The target is a SWIM-type domain-containing protein from Desulfobacterales.

Target sequence: MTLSDNPFKELTWVDLMLWTNKRTVAAGKTFFQTKKVRQLAMTRTGGILAWVDAEEPFATRVEYNEGDLIAECTCQPLGNACIHAIAVIIEYIAHLKKQLDVPVAPPNDERFYLL

Starting binder sequence: GFTRAEAERLMIEAAREAVKKYDDPFDIEYYADNYLKDRGLGPEESALMVEYDPSDPNIVRVYFDYFEEGEEEYYESIMRPPNILYLRPRRRRQ

Co-folded model of the target and the binder:
């Protein structure tokens, strides 16, 4: 797959701010910078999945559905997405830029059952 | 602490210093974040984000904002657009 085939790689700060808001994006960046995102994985549908360590570990999943970002998190966010979803997206983009491998989560991954 | 004007001035300074040394948005952002942290303006009260201008890869956009303590719940703080600074990094690319 080329870089142009990965829809997450094309996301900008403006895209994320429009999807949520500037404060949510800023907070998510902080979670990324303080290494709160663990066990990043891809889903079989082309999305991403991770644990995010906050007051407790939250399972967080982000998918693209027909050009739209869809986020799910065990923090039960009220809006489009939580700070944890932003952090996971930034972590994945950072992996892509560094050409680091991201494993595919097996179908029985615990995080799928928690979400 | 900082007034909004003082914080914004410092964030502009951080970005301008960063583009003297780096031309990659990740490196510019990292340097600027540390520059601010070293001077007492941390991520709890500020945000700075850097990316390429989509129209010109030789230009970076620097989004920045200062978040006053206790404002995170107010609509005015959430709805206010971030400041944008357009800079041309000086380092050789590729």
């Amino acid at each position: 797959m080329t870089l142009s085939d990965n829809p997450f790689k094309e996301l900008t700060w403006v895209d994320l701010m429009l999807w949520t808001n500037k404060r949510t994006v800023a907070a998510g960046k902080t979670f990324f910078q303080t290494k709160k995102v663990r066990q990043l994985a891809m889903t079989r549908t082309g999305g991403i999945l991770a644990w995010v360590d906050a007051e407790e570990p939250f399972a967080t999943r982000v998918e693209y559905n027909e050009g739209d970002l869809i986020a799910e998190c065990t923090c039960q966010p009220l809006g489009n997405a939580c700070i944890h979803a932003i952090a996971v997206i930034i972590e994945y983009i950072a992996h892509l830029k560094k050409q680091l491998d991201v494993p595919v989560a097996p179908p029985n991954d615990e995080r799928f059952y928690l979400l | 602490g900082f007034t909004r004007a003082e914080a914004e001035r410092l964030m502009i300074e951080a970005a301008r210093e960063a583009v003297k040394k780096y031309d990659d948005p990740f490196d510019i952002e990292y340097y600027a974040d540390n520059y601010l942290k070293d001077r007492g303006l941390g991520p709890e009260e500020s945000a700075l984000m850097v990316e390429y201008d989509p129209s010109d890869p030789n230009i970076v956009r620097v989004y920045f904002d200062y978040f006053e303590e206790g404002e995170e719940e107010y609509y005015e703080s959430i709805m206010r657009p971030p400041n944008i600074l357009y800079l041309r990094p000086r380092r050789r690319r590729q």

All structures and binding outcomes described here come from computation, and none from experiment.

## Candidate 1: L48G

Leu48, in the binder's first strand, hydrogen-bonds through its backbone to the target's Lys29. Replacing it with glycine sharply reduces predicted binding, and the starting design remains the current lead. The complex can no longer be modelled reliably. Glycine keeps the backbone groups, so the likely cost is a more flexible strand that holds them in place less well.

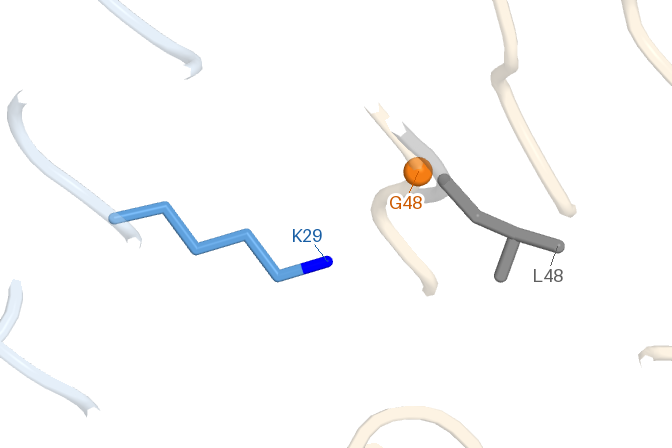
L48G beside target Lys29, with the old side chain in gray, the new one in orange and target residues in blue. Only one of the repeated predictions is pictured each time, with dashes for its possible hydrogen bonds; the text follows the consensus of the predictions, so the two can differ.

## Candidate 2: P43Y/E71W

Two binder loop residues change together: Pro43, which grazes the target's Thr30, and Glu71, which grazes its Arg23. Predicted binding is greatly reduced, and the pair is discarded. No dependable binding mode emerges. Large aromatic rings may be hard to accommodate at these edges, but neither substitution can be blamed individually.

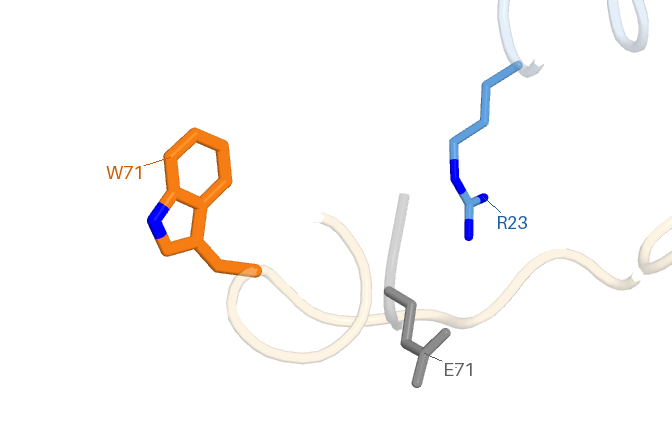
E71W near target Arg23, with the variant superposed on the earlier design's pose.

## Candidate 3: E29A

Glu29, in the binder's second helix, lies against the target's Lys29 and forms a salt bridge with it. With alanine here, predicted binding is reduced, so the current lead stands. Ala29 only brushes target Gln33. Elsewhere, binder Phe67 loses target Ala26, while binder Glu72 gains a salt bridge to target Arg23. A methyl group is probably too short to replace what glutamate contributes.

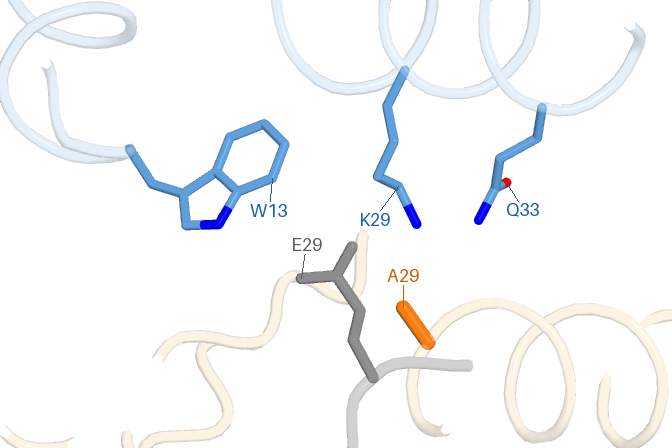
E29A with target Trp13, Lys29 and Gln33.

## Candidate 4: E72Q

The binder's loop residue Glu72 rests against the target's Arg23. Glutamine leaves predicted binding essentially unchanged and is not adopted. Gln72 has no persistent target contact, and the pose shifts, separating binder Met49 from target Ala26 and binder Pro82 from target Met17. Neither the charge at position 72 nor its contact appears essential.

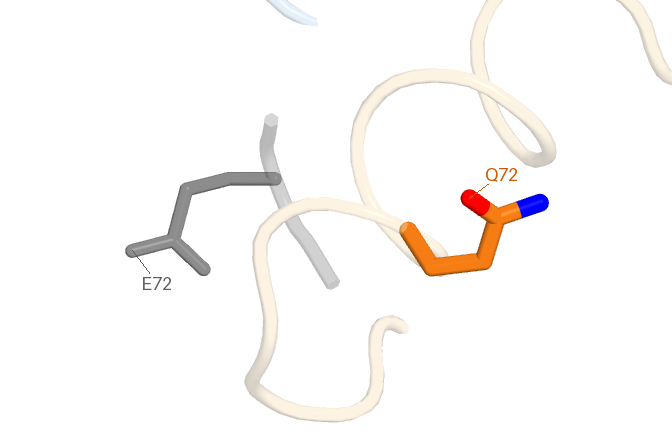
E72Q, with the old binder superposed on the new pose and no target residue near enough to draw.

## Candidate 5: F67L

Phe67 extends from a binder loop to meet the target's Lys22, Arg23 and Ala26. Predicted binding is reduced when leucine takes its place, and phenylalanine stays. The variant's placement on the target is uncertain. Leucine is also hydrophobic, but probably cannot match the broad, flat ring in covering the aliphatic parts of these residues.

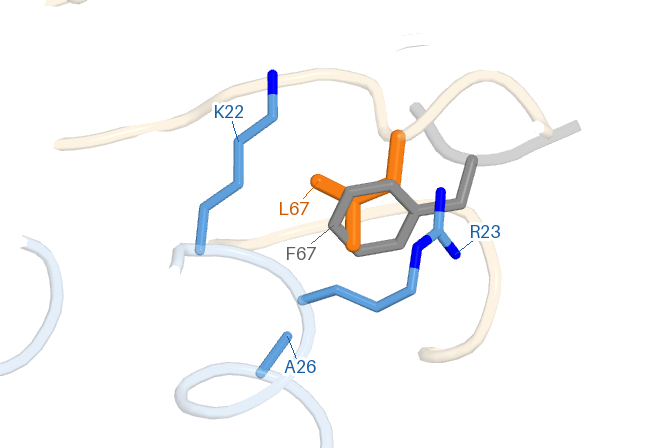
F67L with target Lys22, Arg23 and Ala26.

## Candidate 6: E29D

This substitution shortens binder Glu29, the salt-bridge partner of target Lys29, by one methylene group. Predicted binding is about the same, and the current lead is retained. Asp29 keeps the salt bridge and adds a hydrogen bond to target Gln33, while binder Met49 loses target Ala26. Unlike alanine, aspartate still engages the target firmly, which may explain why it is tolerated.

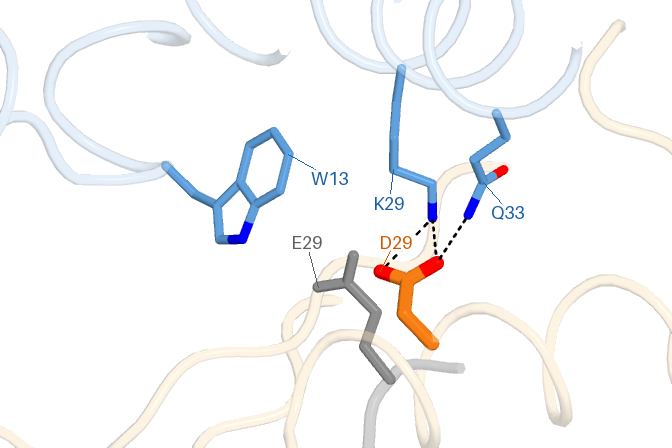
E29D with target Trp13, Lys29 and Gln33.

## Candidate 7: E72L

Binder Glu72, which contacts target Arg23, now becomes leucine. The result is a large reduction in predicted binding, and the candidate is set aside. Its complex has no well-defined arrangement. Since glutamine gives up both charge and contact at little cost, those losses do not explain the result. The loop may instead need a polar residue here.

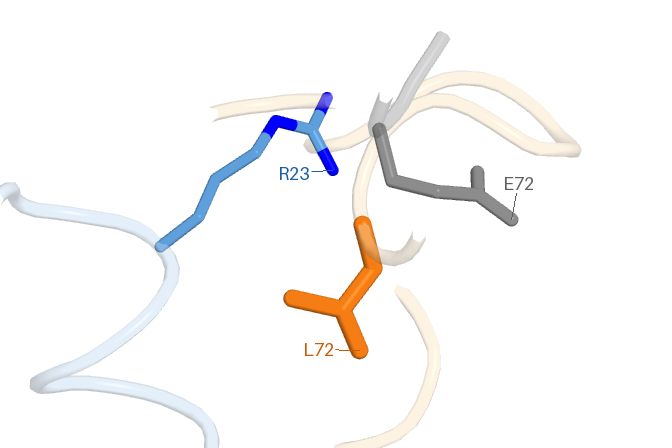
E72L near target Arg23, with the variant superposed on the earlier design's pose.

## Candidate 8: E44G

Glu44 sits in a binder loop and has no lasting contact with the target. Glycine improves predicted binding, and this candidate becomes the current lead. The Gly44 backbone hydrogen-bonds to target Thr30, binder Pro43 meets target Gln33, and binder Glu29 gains packing and a hydrogen bond with target Trp13. Binder Glu51, Glu72 and Pro82 lose their contacts with target Thr12, Arg23 and Met17, respectively. Glycine's conformational freedom plausibly lets the loop settle closer to the target.

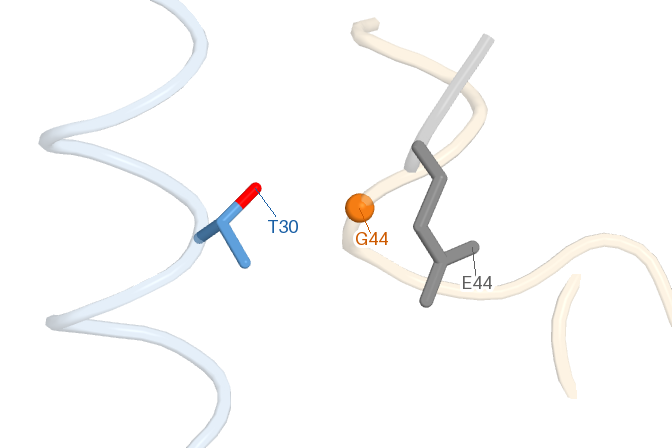
E44G beside target Thr30.

## Candidate 9: F26M

In the current lead, Phe26 of the binder's second helix lies against the target's Ala94 and Lys97. Methionine reduces predicted binding and is not kept. Met26 reaches only Lys97. The binder's Pro43 and Gly44 also lose their target contacts, and its Ile78 parts from target Arg23. A rigid ring seems to support this edge of the interface better than a flexible chain.

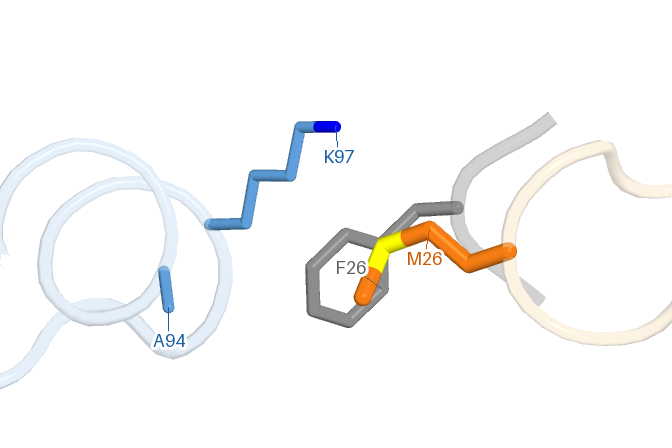
F26M with target Ala94 and Lys97.

## Candidate 10: V50R

Val50, in the binder's first strand, makes a backbone hydrogen bond to the target's Trp13. Predicted binding is severely reduced with arginine, so valine is retained. The modelling yields no trustworthy complex. Because the contact is through the backbone, the effect is probably indirect: a long, charged side chain in place of strand-favoring valine may disturb the local fold.

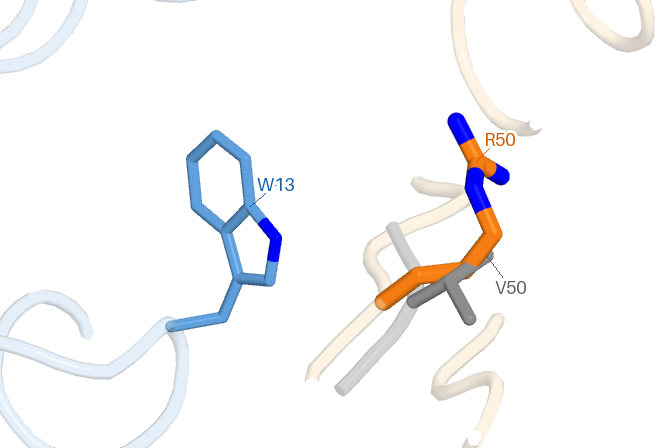
V50R beside target Trp13.

## Candidate 11: E51L

Next along that strand, binder Glu51 lies against target Trp13 and hydrogen-bonds to its backbone. Changing it to leucine brings a steep reduction in predicted binding, leaving the current lead in place. The binder's position becomes uncertain. Leucine could offer hydrophobic contact, but its side chain cannot accept a hydrogen bond, suggesting that this polar anchor matters.

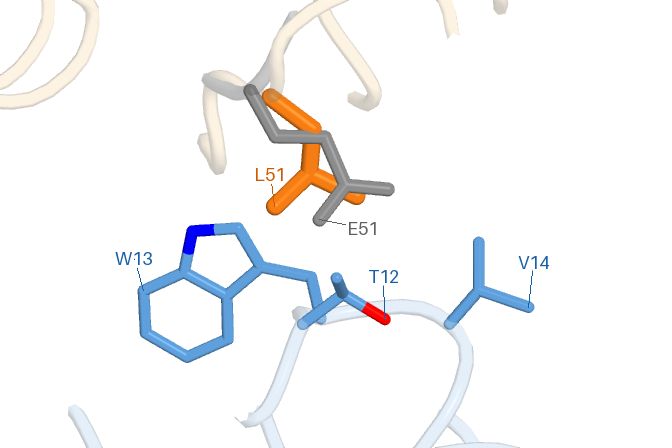
E51L with target Thr12, Trp13 and Val14, the variant superposed on the earlier design's pose.

## Candidate 12: K20G

Lys20 belongs to the binder's first helix and makes no sustained target contact. With glycine, predicted binding is effectively unchanged, and the substitution is not carried forward. Gly20 also stays clear of the target, although binder Ile78 loses target Asn21 and Arg23. The position's lack of a role in the interface probably accounts for its tolerance.

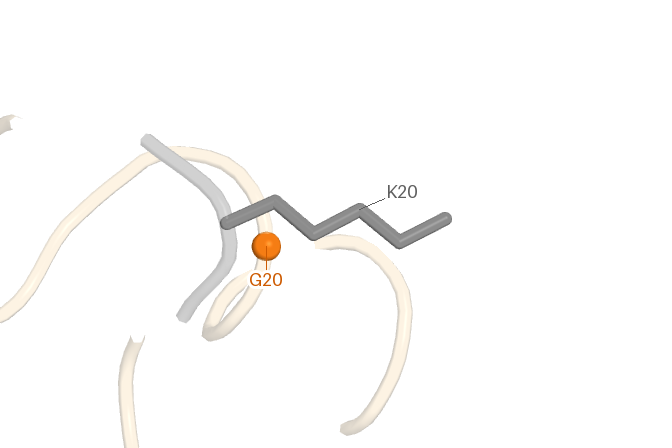
K20G, with no target residue near enough to draw.

## Candidate 13: S46Y/M49F

Both substitutions fall in the binder's first strand. Ser46 has no regular target contact, whereas Met49 touches the target's Trp13, Val25, Ala26 and Lys29. Together they improve predicted binding, and both pass into the current lead.

Phe49 keeps those partners and adds target Met17, while Tyr46 just reaches target Ala26. Binder Glu51, Phe67 and Pro82 pick up target Thr12, Lys22 and Met17, respectively. The binder gives up its Pro43 contact with Gln33, its Gly44 hydrogen bond to Thr30 and its Ala47 contact with Ala26. Fuller coverage of the hydrophobic patch by Phe49 is a plausible explanation, but neither substitution is tested alone.

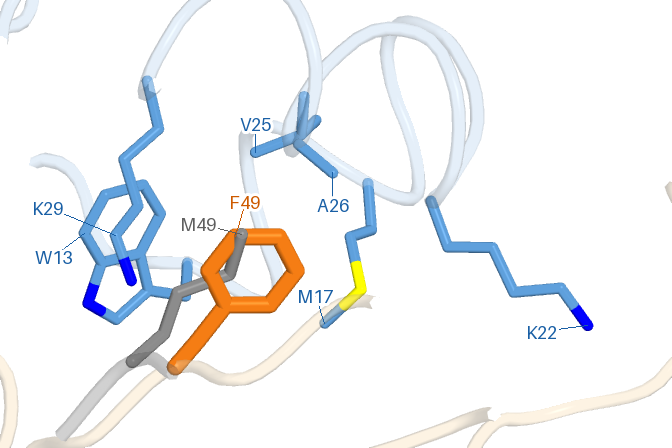
M49F among target Trp13, Met17, Lys22, Val25, Ala26 and Lys29.

## Candidate 14: F67Y

Tyrosine adds a hydroxyl to binder Phe67, whose ring contacts target Lys22, Arg23 and Ala26. Predicted binding is strongly reduced, and the current lead keeps phenylalanine. Tyr67 holds on to Arg23 alone. Binder Tyr63 and Asp65 lose packing against target Met17 and Lys22, respectively, although binder Asp24 gains a salt bridge to target Lys97. The hydroxyl may displace the ring; taken with the leucine result, this suggests a site sensitive to exact shape.

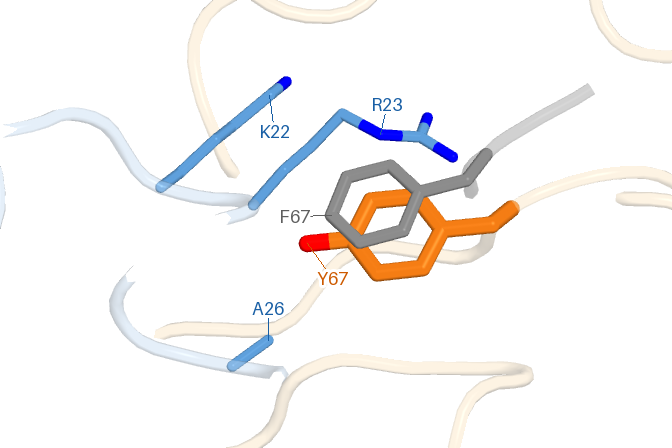
F67Y with target Lys22, Arg23 and Ala26.

## Candidate 15: F49K

Binder Phe49 covers the target's Trp13, Met17, Val25, Ala26 and Lys29. Lysine here reduces predicted binding drastically and is rejected. No reliable docking arrangement remains. The likely reason is that a positive charge enters a largely nonpolar patch, close to target Lys29, where both methionine and phenylalanine are accommodated.

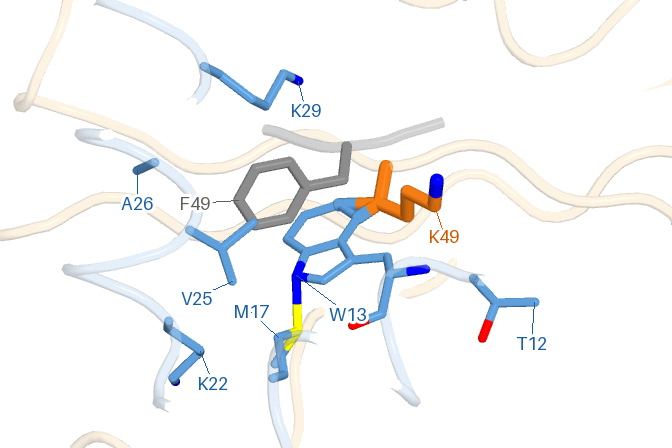
F49K with the surrounding target residues, including Trp13, Met17, Val25, Ala26 and Lys29.

## Candidate 16: E29M

In the current lead, binder Glu29 lies against target Trp13 and Lys29, with a hydrogen bond to the former and a salt bridge to the latter. Predicted binding is improved by methionine, which joins the current lead.

Met29 contacts only Trp13. Elsewhere, binder Phe26 gains target Ile90, binder Tyr63 meets target Trp13, and binder Glu71 forms a salt bridge with target Arg23. A long nonpolar chain against the indole ring apparently more than repays the lost polar bonds. Position 29 thus seems able to serve through either charge or hydrophobic reach, and alanine offers neither.

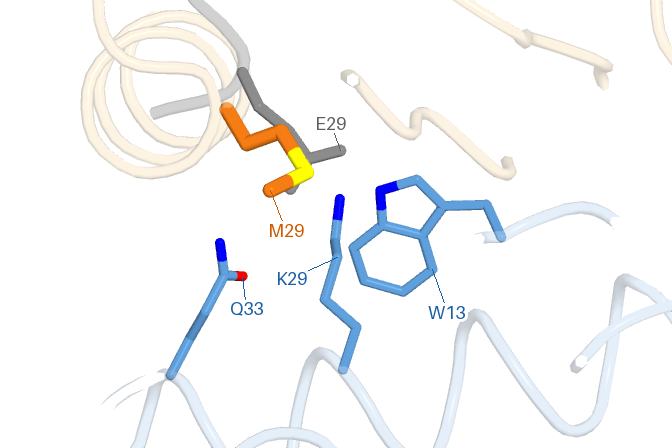
E29M with target Trp13, Lys29 and Gln33.

## Candidate 17: I78D

Ile78, in the binder's third helix, touches the target's Asn21. Aspartate makes no appreciable difference to predicted binding, so isoleucine stays. Asp78 preserves the contact and adds a salt bridge to target Arg23, while binder Pro82 gains target Lys22. The new ion pair may do little more than offset the cost of removing water from the charged groups.

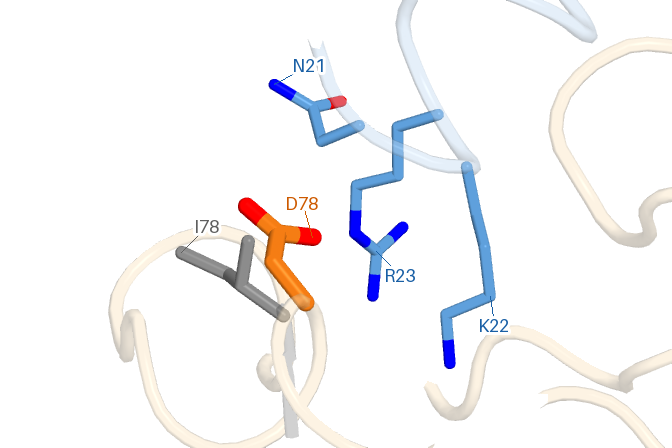
I78D with target Asn21, Lys22 and Arg23.

## Candidate 18: D33N

Asp33, in the binder's second helix, forms a salt bridge with target Lys29 and a hydrogen bond with target Gln33. On changing it to asparagine, predicted binding is heavily reduced, and the substitution is dropped. The model no longer settles on a credible complex. Asparagine is similar in size and can still hydrogen-bond, which points to the lost charge. With methionine at binder position 29, Asp33 supplies the only salt bridge to target Lys29.

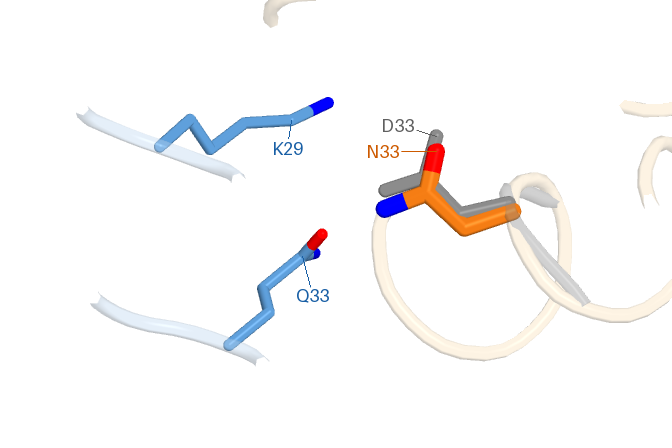
D33N with target Lys29 and Gln33, the variant superposed on the earlier design's pose.

## The final design and what the target favors

The best design overall is candidate 16, which carries E29M/E44G/S46Y/M49F. Its predicted binding is greatly improved over the starting design, and its interface is modelled with confidence.

Final binder sequence: GFTRAEAERLMIEAAREAVKKYDDPFDIMYYADNYLKDRGLGPGEYALFVEYDPSDPNIVRVYFDYFEEGEEEYYESIMRPPNILYLRPRRRRQ

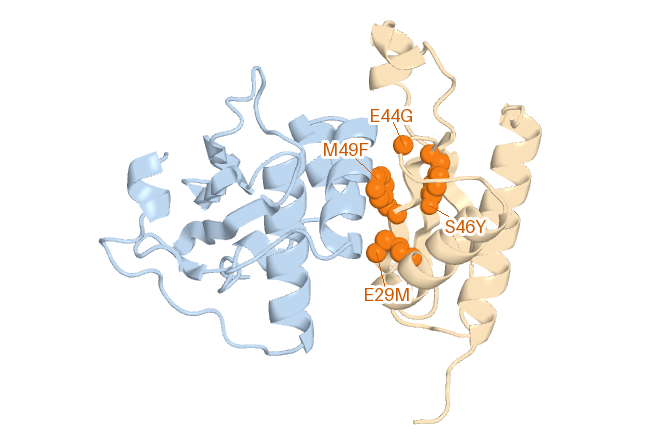
The final complex, with the target in pale blue, the binder in pale orange and side chains that differ from the start as orange spheres.

The predictions favor hydrophobic coverage of the target patch formed by Trp13, Met17, Val25 and Ala26. Binder Phe49 spans it, with Met29 and Tyr63 also against Trp13. On the flanks, phenylalanine is preferred at binder position 67, facing target Lys22, Arg23 and Ala26, and at position 26, facing target Phe32, Ile90 and Lys97.

Among polar contacts, the predictions favor an acid at binder position 33 for target Lys29 and a hydrogen-bond acceptor at position 51 for the target's Trp13 backbone. Binder Asp65 also pairs with target Lys22, though it is never varied. Leu48 and Val50 are best retained in the binder strand that makes backbone hydrogen bonds to the target, and glycine is favored at loop position 44.

The binder changes to avoid are a positive charge at 49 or 50, glycine at 48, alanine at 29, leucine at 51 or 72, loss of the charge at 33, and the paired aromatics at 43 and 71. Even conservative replacements of Phe26 and Phe67 are disfavored, and an extra salt bridge from position 78 brings no predicted gain.